# Stepwise mutation of a minibinder against a Terriglobales thioredoxin family protein

The target is a thioredoxin family protein from Terriglobales.

Target sequence: MKHLSTFASLALALTLTAIPTFRAQAQAPGRRHIYSETANPVADVNAAIAKAKAEHKRVLIDAGGDWCGDCQVLDIYFRQQPNEALLDKNFVVVHIYTDSELGVNKAAAAKYGIPINKGVPALSVLDGNGKIIHSQQTGEFNDMRHMDSPSVTEFLNHWKG

Starting minibinder: QYDVRELSAEDALLFYIDGVAYPVDLEGEPLGDPSDPFPGADAEIRALLRELAAPVRARRRRARR

Structure prediction before any mutation:
Amino acid sequence: MKHLSTFASLALALTLTAIPTFRAQAQAPGRRHIYSETANPVADVNAAIAKAKAEHKRVLIDAGGDWCGDCQVLDIYFRQQPNEALLDKNFVVVHIYTDSELGVNKAAAAKYGIPINKGVPALSVLDGNGKIIHSQQTGEFNDMRHMDSPSVTEFLNHWKG
Amino acid sequence: QYDVRELSAEDALLFYIDGVAYPVDLEGEPLGDPSDPFPGADAEIRALLRELAAPVRARRRRARR
């Protein structure tokens, strides 16, 4: 019998009780669908610019992929209050897909100030005329696991119109 | 012993374990590919995340009724 620490004893007991429920619930890691692999990024950004102009908002471009854990964290923070309300009021959000090798859509993302080869998620902010107001050049969001929701709130408040 | 906090979103959870954020589905499975250099692939941490997610799932099932 393996001797157990407080956490090991609890975890071992729970894994034993989980066996009868079939491991189907604990199968492959889930992906929340955030980024469309088939969308045309230029068309999506052009539509977002037009909508942002009409609604007096800015465009927030988020480049990444469903495969990316830090991108998943960012999306969870986007859905927290007050972030969700700030996004709805002040931004038109566009997701640009890239793959895990950071090659897909790299040129399209660079057109809007996002060098995705420096890490994802990568963010850029455009005005209602498509002018780049801010771009993430250094990969500062590619470590979302060590950032918190208030840090995202600060970013949104800074770049809202 | 871990310092654990949680945030909740629709169909996703975020657990902080010792200051590191782990995004999971409601089953406690990591969101994102396991081959991403995401620390949540650690077997011990994954077992803990599943354990932490179970009571949240139970609360959400009750709330939806």

All structures and effects described here are computational predictions of the binding interface, not measurements.

## 1. Position 21

Mutating binder alanine 21 to phenylalanine lowers predicted affinity. Ala21, in the third strand, lies against target Arg145 and hydrogen-bonds to it backbone to backbone. The variant cannot be placed reliably, perhaps because an aromatic ring does not fit where the main chains approach so closely. The starting design remains the running best.

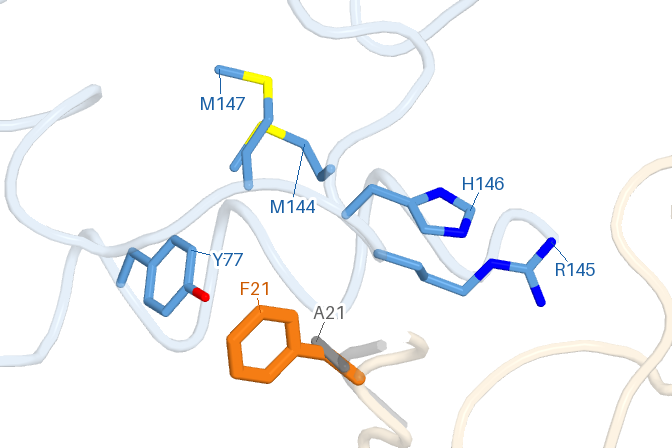
Alanine 21 to phenylalanine near target Tyr77 and Arg145, with the old side chain in gray, the new one in orange and target residues in blue. Only one of the repeated predictions is pictured each time, with dashes for its possible hydrogen bonds; the text goes by what most predictions agree on, which may be fewer bonds.

## 2. Positions 21 and 36

Changing alanine 21 to glutamate and aspartate 36 to phenylalanine is predicted to be strongly deleterious. Loop residue Asp36 has no persistent target contact at this stage, and the variant's binding mode is uncertain. Although glutamate could in principle pair with target Arg145, both replacements of Ala21 are consistent with a need for a small residue. The second mutation may also contribute.

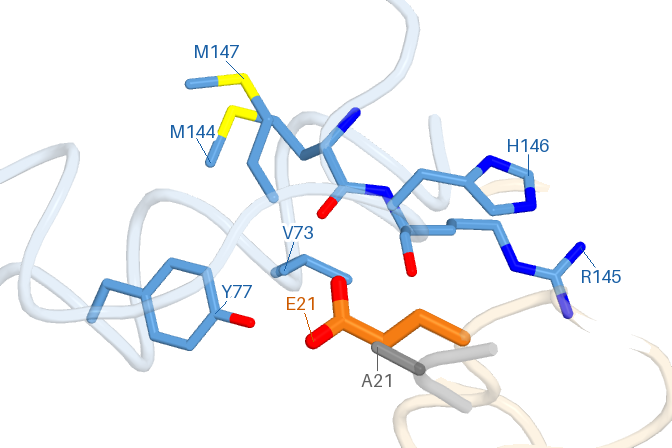
Alanine 21 to glutamate near target Val73, Tyr77 and Arg145.

## 3. Position 7

With leucine 7 changed to tyrosine, predicted affinity rises. Leu7, in the first strand, rests against target Tyr77 and Gln80. Tyrosine keeps these contacts and extends to Ser149, suggesting that a longer aromatic side chain covers this partly polar surface better. Binder Ala9 also comes to meet target Arg79, while binder Tyr16 loses its hydrogen bond to Tyr77. Tyr7 is carried forward.

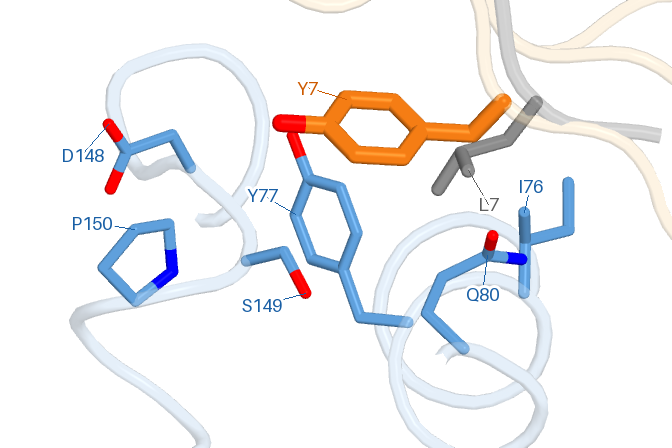
Leucine 7 to tyrosine near target Tyr77, Gln80 and Ser149.

## 4. Positions 11 and 30

The variant combining aspartate 11 to isoleucine with proline 30 to glutamine ranks far worse. Both original residues lie in loops, Asp11 grazing target Arg32 and Pro30 grazing target Gly30. No dependable complex is obtained for the variant. Such light contacts explain little, although either mutation might alter the shape of its loop.

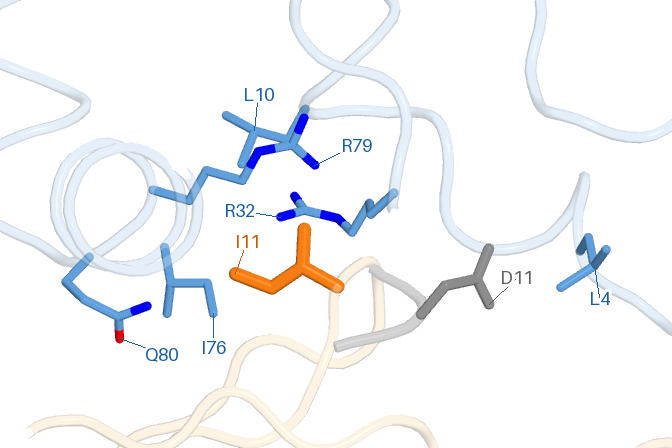
Aspartate 11 to isoleucine near target Arg32, Ile76 and Arg79.

## 5. Positions 39 and 64

Predicted affinity falls when proline 39 becomes isoleucine and arginine 64 becomes glutamine. Loop residue Pro39 sits against target Arg145, whereas isoleucine only brushes Gly69. Position 64, in the binder's helix, makes no lasting contact in either form. Loss of the Arg145 contact is a plausible cause, but the mutations are not tested separately.

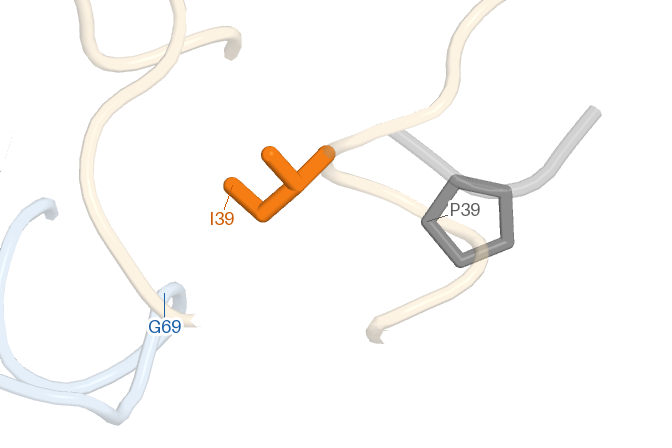
Proline 39 to isoleucine near target Gly69.

## 6. Position 9

Replacing alanine 9 with glycine is predicted to weaken binding greatly. Ala9, in the first strand, touches target Arg79, and the glycine variant has no well-defined placement. Removing the methyl group takes away a small contact surface and makes the backbone more flexible, and either effect could account for the decline.

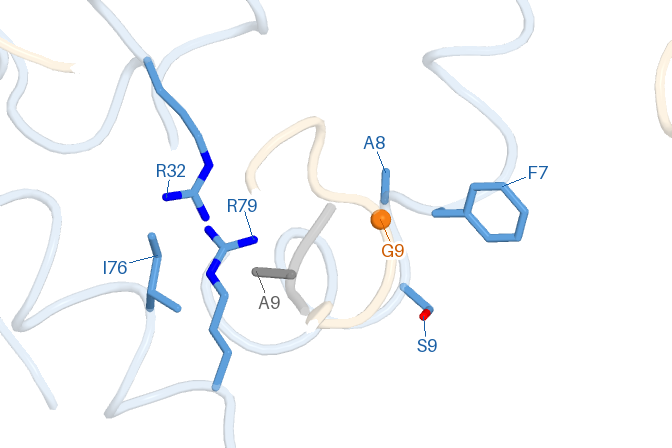
Alanine 9 to glycine near target Arg32, Ile76 and Arg79.

## 7. Positions 12 and 32

Alanine 12 to glutamine, together with glycine 32 to phenylalanine, ranks worse. Ala12, in the second strand, contacts target Arg32 and Ile76. Glutamine keeps the former, loses the latter and hydrogen-bonds to Arg79. In the loop, Phe32 trades glycine's backbone hydrogen bond with target Gly30 for contact with Cys68 and Gly69.

The binder also shifts. Tyr7 leaves target Tyr77 and Ser149 for Ile76, and Ser8 loses its backbone hydrogen bond to Gln80, while Tyr16 regains its bond to Tyr77 and Val20 meets His146. The new contacts apparently fail to compensate for displacing the first strand.

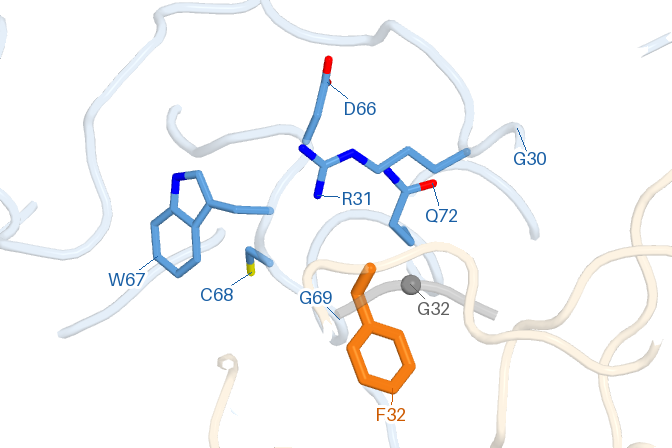
Glycine 32 to phenylalanine near target Gly30, Cys68 and Gly69.

## 8. Positions 8 and 16

The design carrying serine 8 to glutamate and tyrosine 16 to arginine is predicted to bind more tightly. Glu8 preserves the first strand's backbone hydrogen bond to target Gln80. In the second strand, Tyr16 lies against target Met147 and Asp148, whereas arginine only skims these residues, Tyr77 and His146. A positive charge near Asp148 may help, but no salt bridge appears here, and the contacts do not establish which mutation matters. Both join the running best.

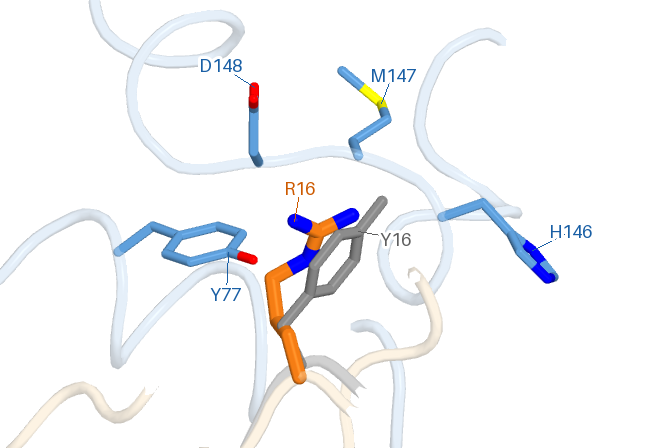
Tyrosine 16 to arginine near target Tyr77, Met147 and Asp148.

## 9. Positions 6 and 8

Predicted affinity decreases sharply with glutamate 6 to histidine and glutamate 8 to leucine. Glu6 has no stable target contact, and Glu8 bonds to target Gln80 through its backbone, which leucine could also do. Nevertheless, the variant's position is unresolved. Removing two negative charges from the first strand may matter, but the contacts offer no direct explanation.

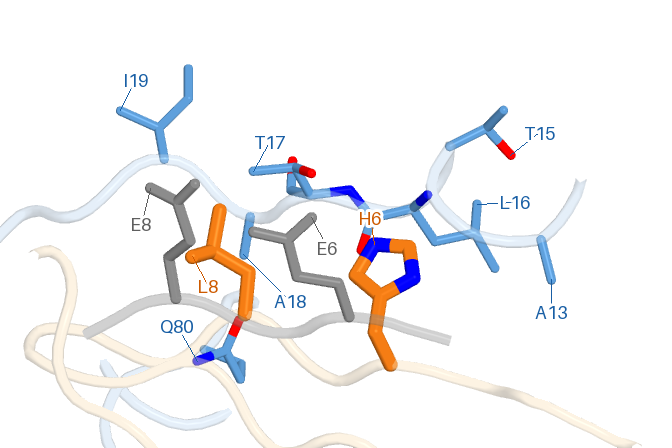
Glutamate 6 to histidine and glutamate 8 to leucine, with target Gln80 and residues between Ala13 and Ile19.

## 10. Position 13

Leucine 13 to phenylalanine ranks far worse. Both side chains make only marginal contact with target Ile76, so the interface does not explain the result. The larger ring might instead disturb the binder's own packing around its second strand.

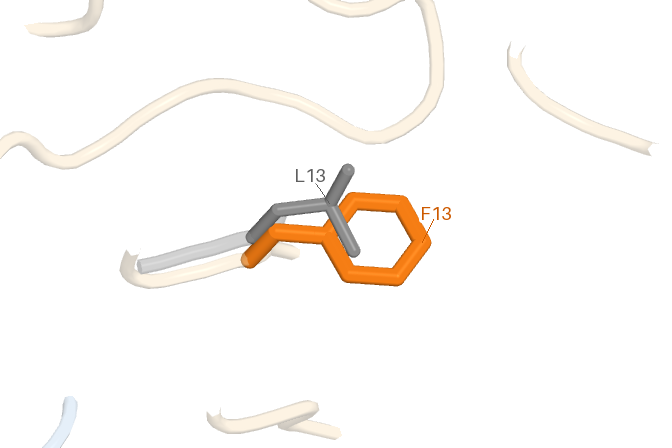
Leucine 13 to phenylalanine, with no target residue close enough to be drawn.

## 11. Positions 10 and 23

Mutating glutamate 10 to aspartate and proline 23 to asparagine causes a large fall in predicted affinity. Loop residue Glu10 does not consistently reach the target, but Pro23, in the third strand, nestles against target Gln72 and Val73. The variant is not docked with any certainty. Exchanging a rigid, nonpolar ring for a polar amide beside Val73 is the likelier cause, though it is not isolated.

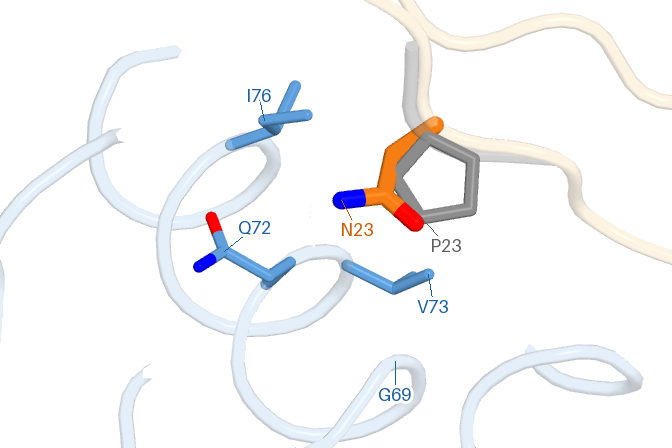
Proline 23 to asparagine near target Gln72, Val73 and Ile76.

## 12. Positions 14 and 31

The combination of leucine 14 to glutamate and leucine 31 to proline is predicted to be highly deleterious. Leu14, in the second strand, covers target Val73, Ile76 and Tyr77, while loop residue Leu31 contacts Gly30, Arg31, Arg32 and Gln72. No credible arrangement emerges for the variant. Glutamate would place a charge on a hydrophobic patch and proline would constrain the loop, so either could be responsible.

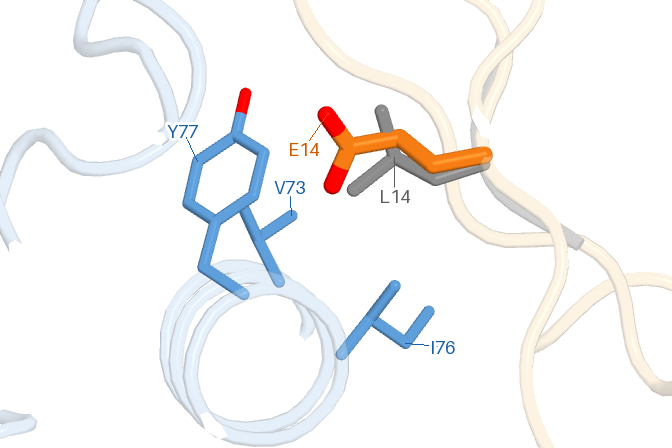
Leucine 14 to glutamate near target Val73, Ile76 and Tyr77.

## 13. Positions 20 and 32

With valine 20 changed to tryptophan and glycine 32 to leucine, the binder is predicted to bind much more weakly. In the third strand, Trp20 retains valine's contact with target Arg145 and adds His146. Gly32 lies lightly along target Arg31, Asp66, Trp67, Cys68 and Gln72, whereas leucine rests against Gly69. As in step 7, a bulky residue at position 32 accompanies a poorer rank. This suggests that the loop needs glycine, although both steps include another mutation.

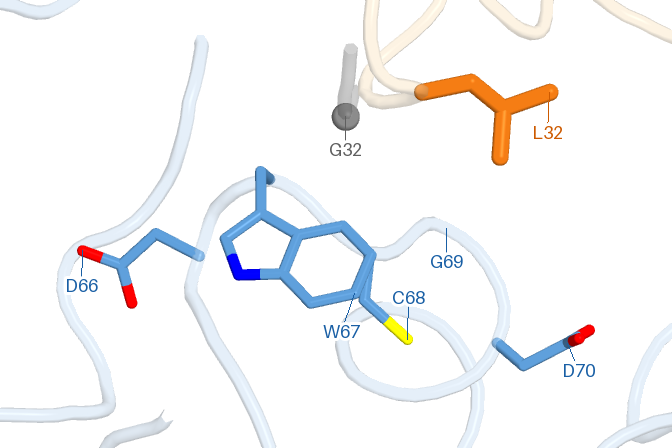
Glycine 32 to leucine near target Trp67, Cys68 and Gly69.

## 14. Position 2

Tyrosine 2 to arginine is predicted to be essentially neutral. Neither residue maintains a target contact from this N-terminal loop position, which fits the lack of effect. The running best keeps Tyr2.

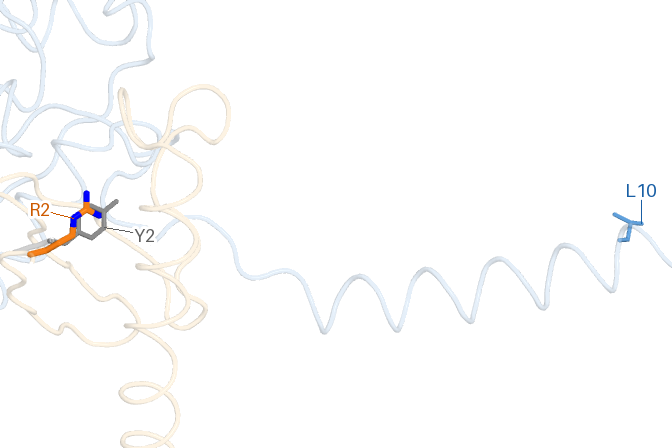
Tyrosine 2 to arginine near target Leu10.

## 15. Positions 2 and 5

Changing tyrosine 2 to glutamate and arginine 5 to phenylalanine ranks far worse. Neither position holds a target contact before or after, and binder Pro37 even gains a backbone hydrogen bond to target Arg145, so the contacts leave the decline unexplained. Step 14 shows that Tyr2 is replaceable, which may implicate the loss of first-strand Arg5 or the more negative overall charge.

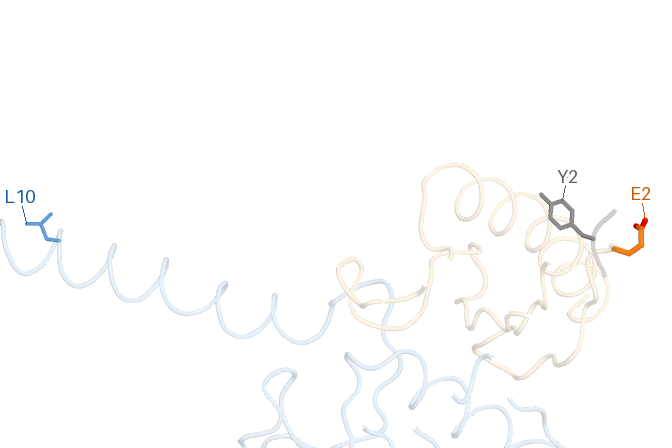
Tyrosine 2 to glutamate near target Leu10.

## 16. Position 25

Predicted affinity drops steeply when aspartate 25 becomes glutamate. Loop residue Asp25 sits against target Gly30, and the variant cannot be positioned with confidence. Because the charge is unchanged, the extra methylene group probably either crowds this contact or disrupts the loop's geometry.

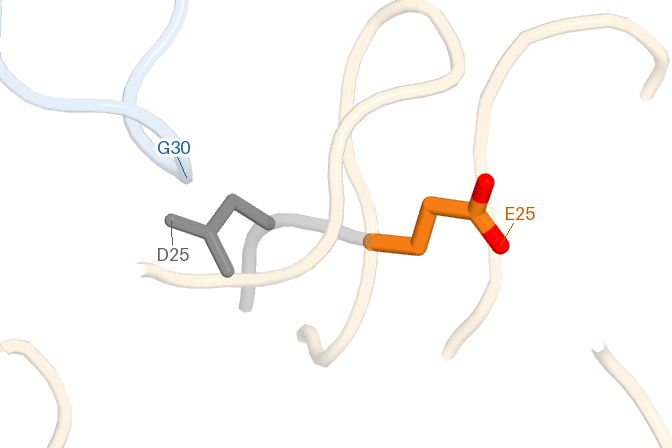
Aspartate 25 to glutamate near target Gly30.

## 17. Positions 3 and 41

Aspartate 3 to asparagine, paired with alanine 41 to asparagine, increases predicted affinity. Neither loop position engages the target persistently in either form. The differences arise at target Asp148, which now forms salt bridges with binder Arg5 and Arg16 and a hydrogen bond with Tyr7. Removing the negative charge at position 3 may favor this arrangement, but a contribution from Asn41 cannot be excluded. Both mutations are carried forward.

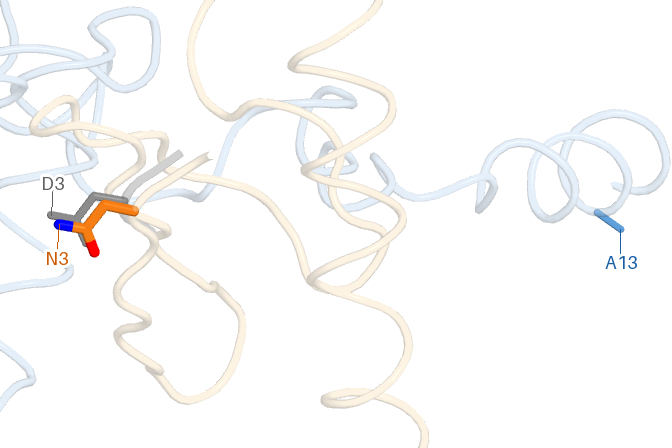
Aspartate 3 to asparagine near target Ala13.

## 18. Positions 14 and 33

The variant with leucine 14 to proline and aspartate 33 to glutamate ranks far worse. Leu14 covers the hydrophobic patch of target Val73, Ile76 and Tyr77. Loop residue Asp33 forms a salt bridge with target Arg31 and lies against Trp67, with which it shares a backbone hydrogen bond. The variant yields no trustworthy complex. Proline could break the second strand and, like glutamate in step 12, lose leucine's nonpolar fit, while the longer Glu33 could misalign the salt bridge.

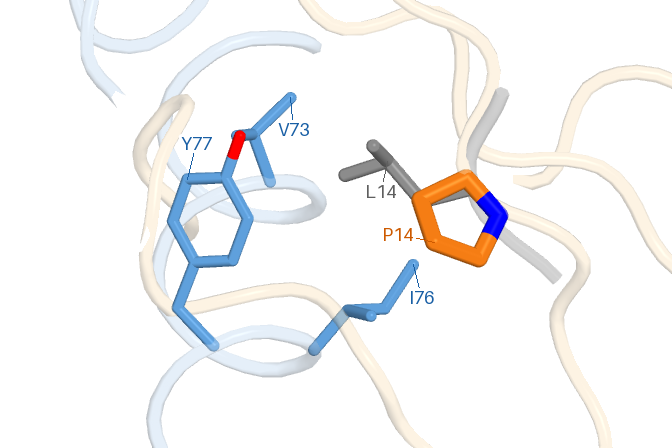
Leucine 14 to proline near target Val73, Ile76 and Tyr77.

## The final design and what the target favors

The overall best is the design from step 17, which carries Asn3, Tyr7, Glu8, Arg16 and Asn41. It ranks far better than the starting design, and its interface is predicted with confidence.

Final sequence: QYNVREYEAEDALLFRIDGVAYPVDLEGEPLGDPSDPFPGNDAEIRALLRELAAPVRARRRRARR

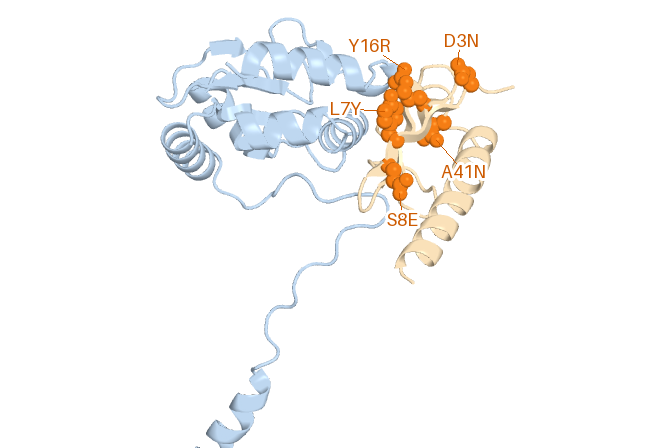
The final complex, with the target in pale blue, the binder in pale orange and side chains that differ from the start as orange spheres.

The predictions favor nonpolar coverage of the target helix bearing Val73, Ile76 and Tyr77, supplied by binder Leu14 with Ala12 and Pro23 alongside. Position 7 does better with tyrosine than leucine, spanning target Tyr77, Gln80 and Ser149. Beside it, the backbone of Glu8 bonds to Gln80 and Ala9 meets Arg79.

Complementary charges surround this center. Target Asp148 pairs with binder Arg5 and Arg16, the latter also hydrogen-bonding to Tyr77 and the Met147 backbone. Target Arg31 pairs with binder Asp33. Target Arg145 pairs with binder Asp36, although that residue also lies near the like-charged Asp70.

Close approaches appear to need compact residues: binder Ala21 at target Arg145, and Asp25 and Gly32 at target Gly30, with Leu31 and Asp33 holding the loop against target Arg32 and Trp67. Single mutations argue against phenylalanine at positions 13 and 21, glycine at 9 and glutamate at 25. Less directly, paired mutations suggest avoiding charge or proline at 14, a polar residue at 23, bulk at 32 and the loss of Pro39.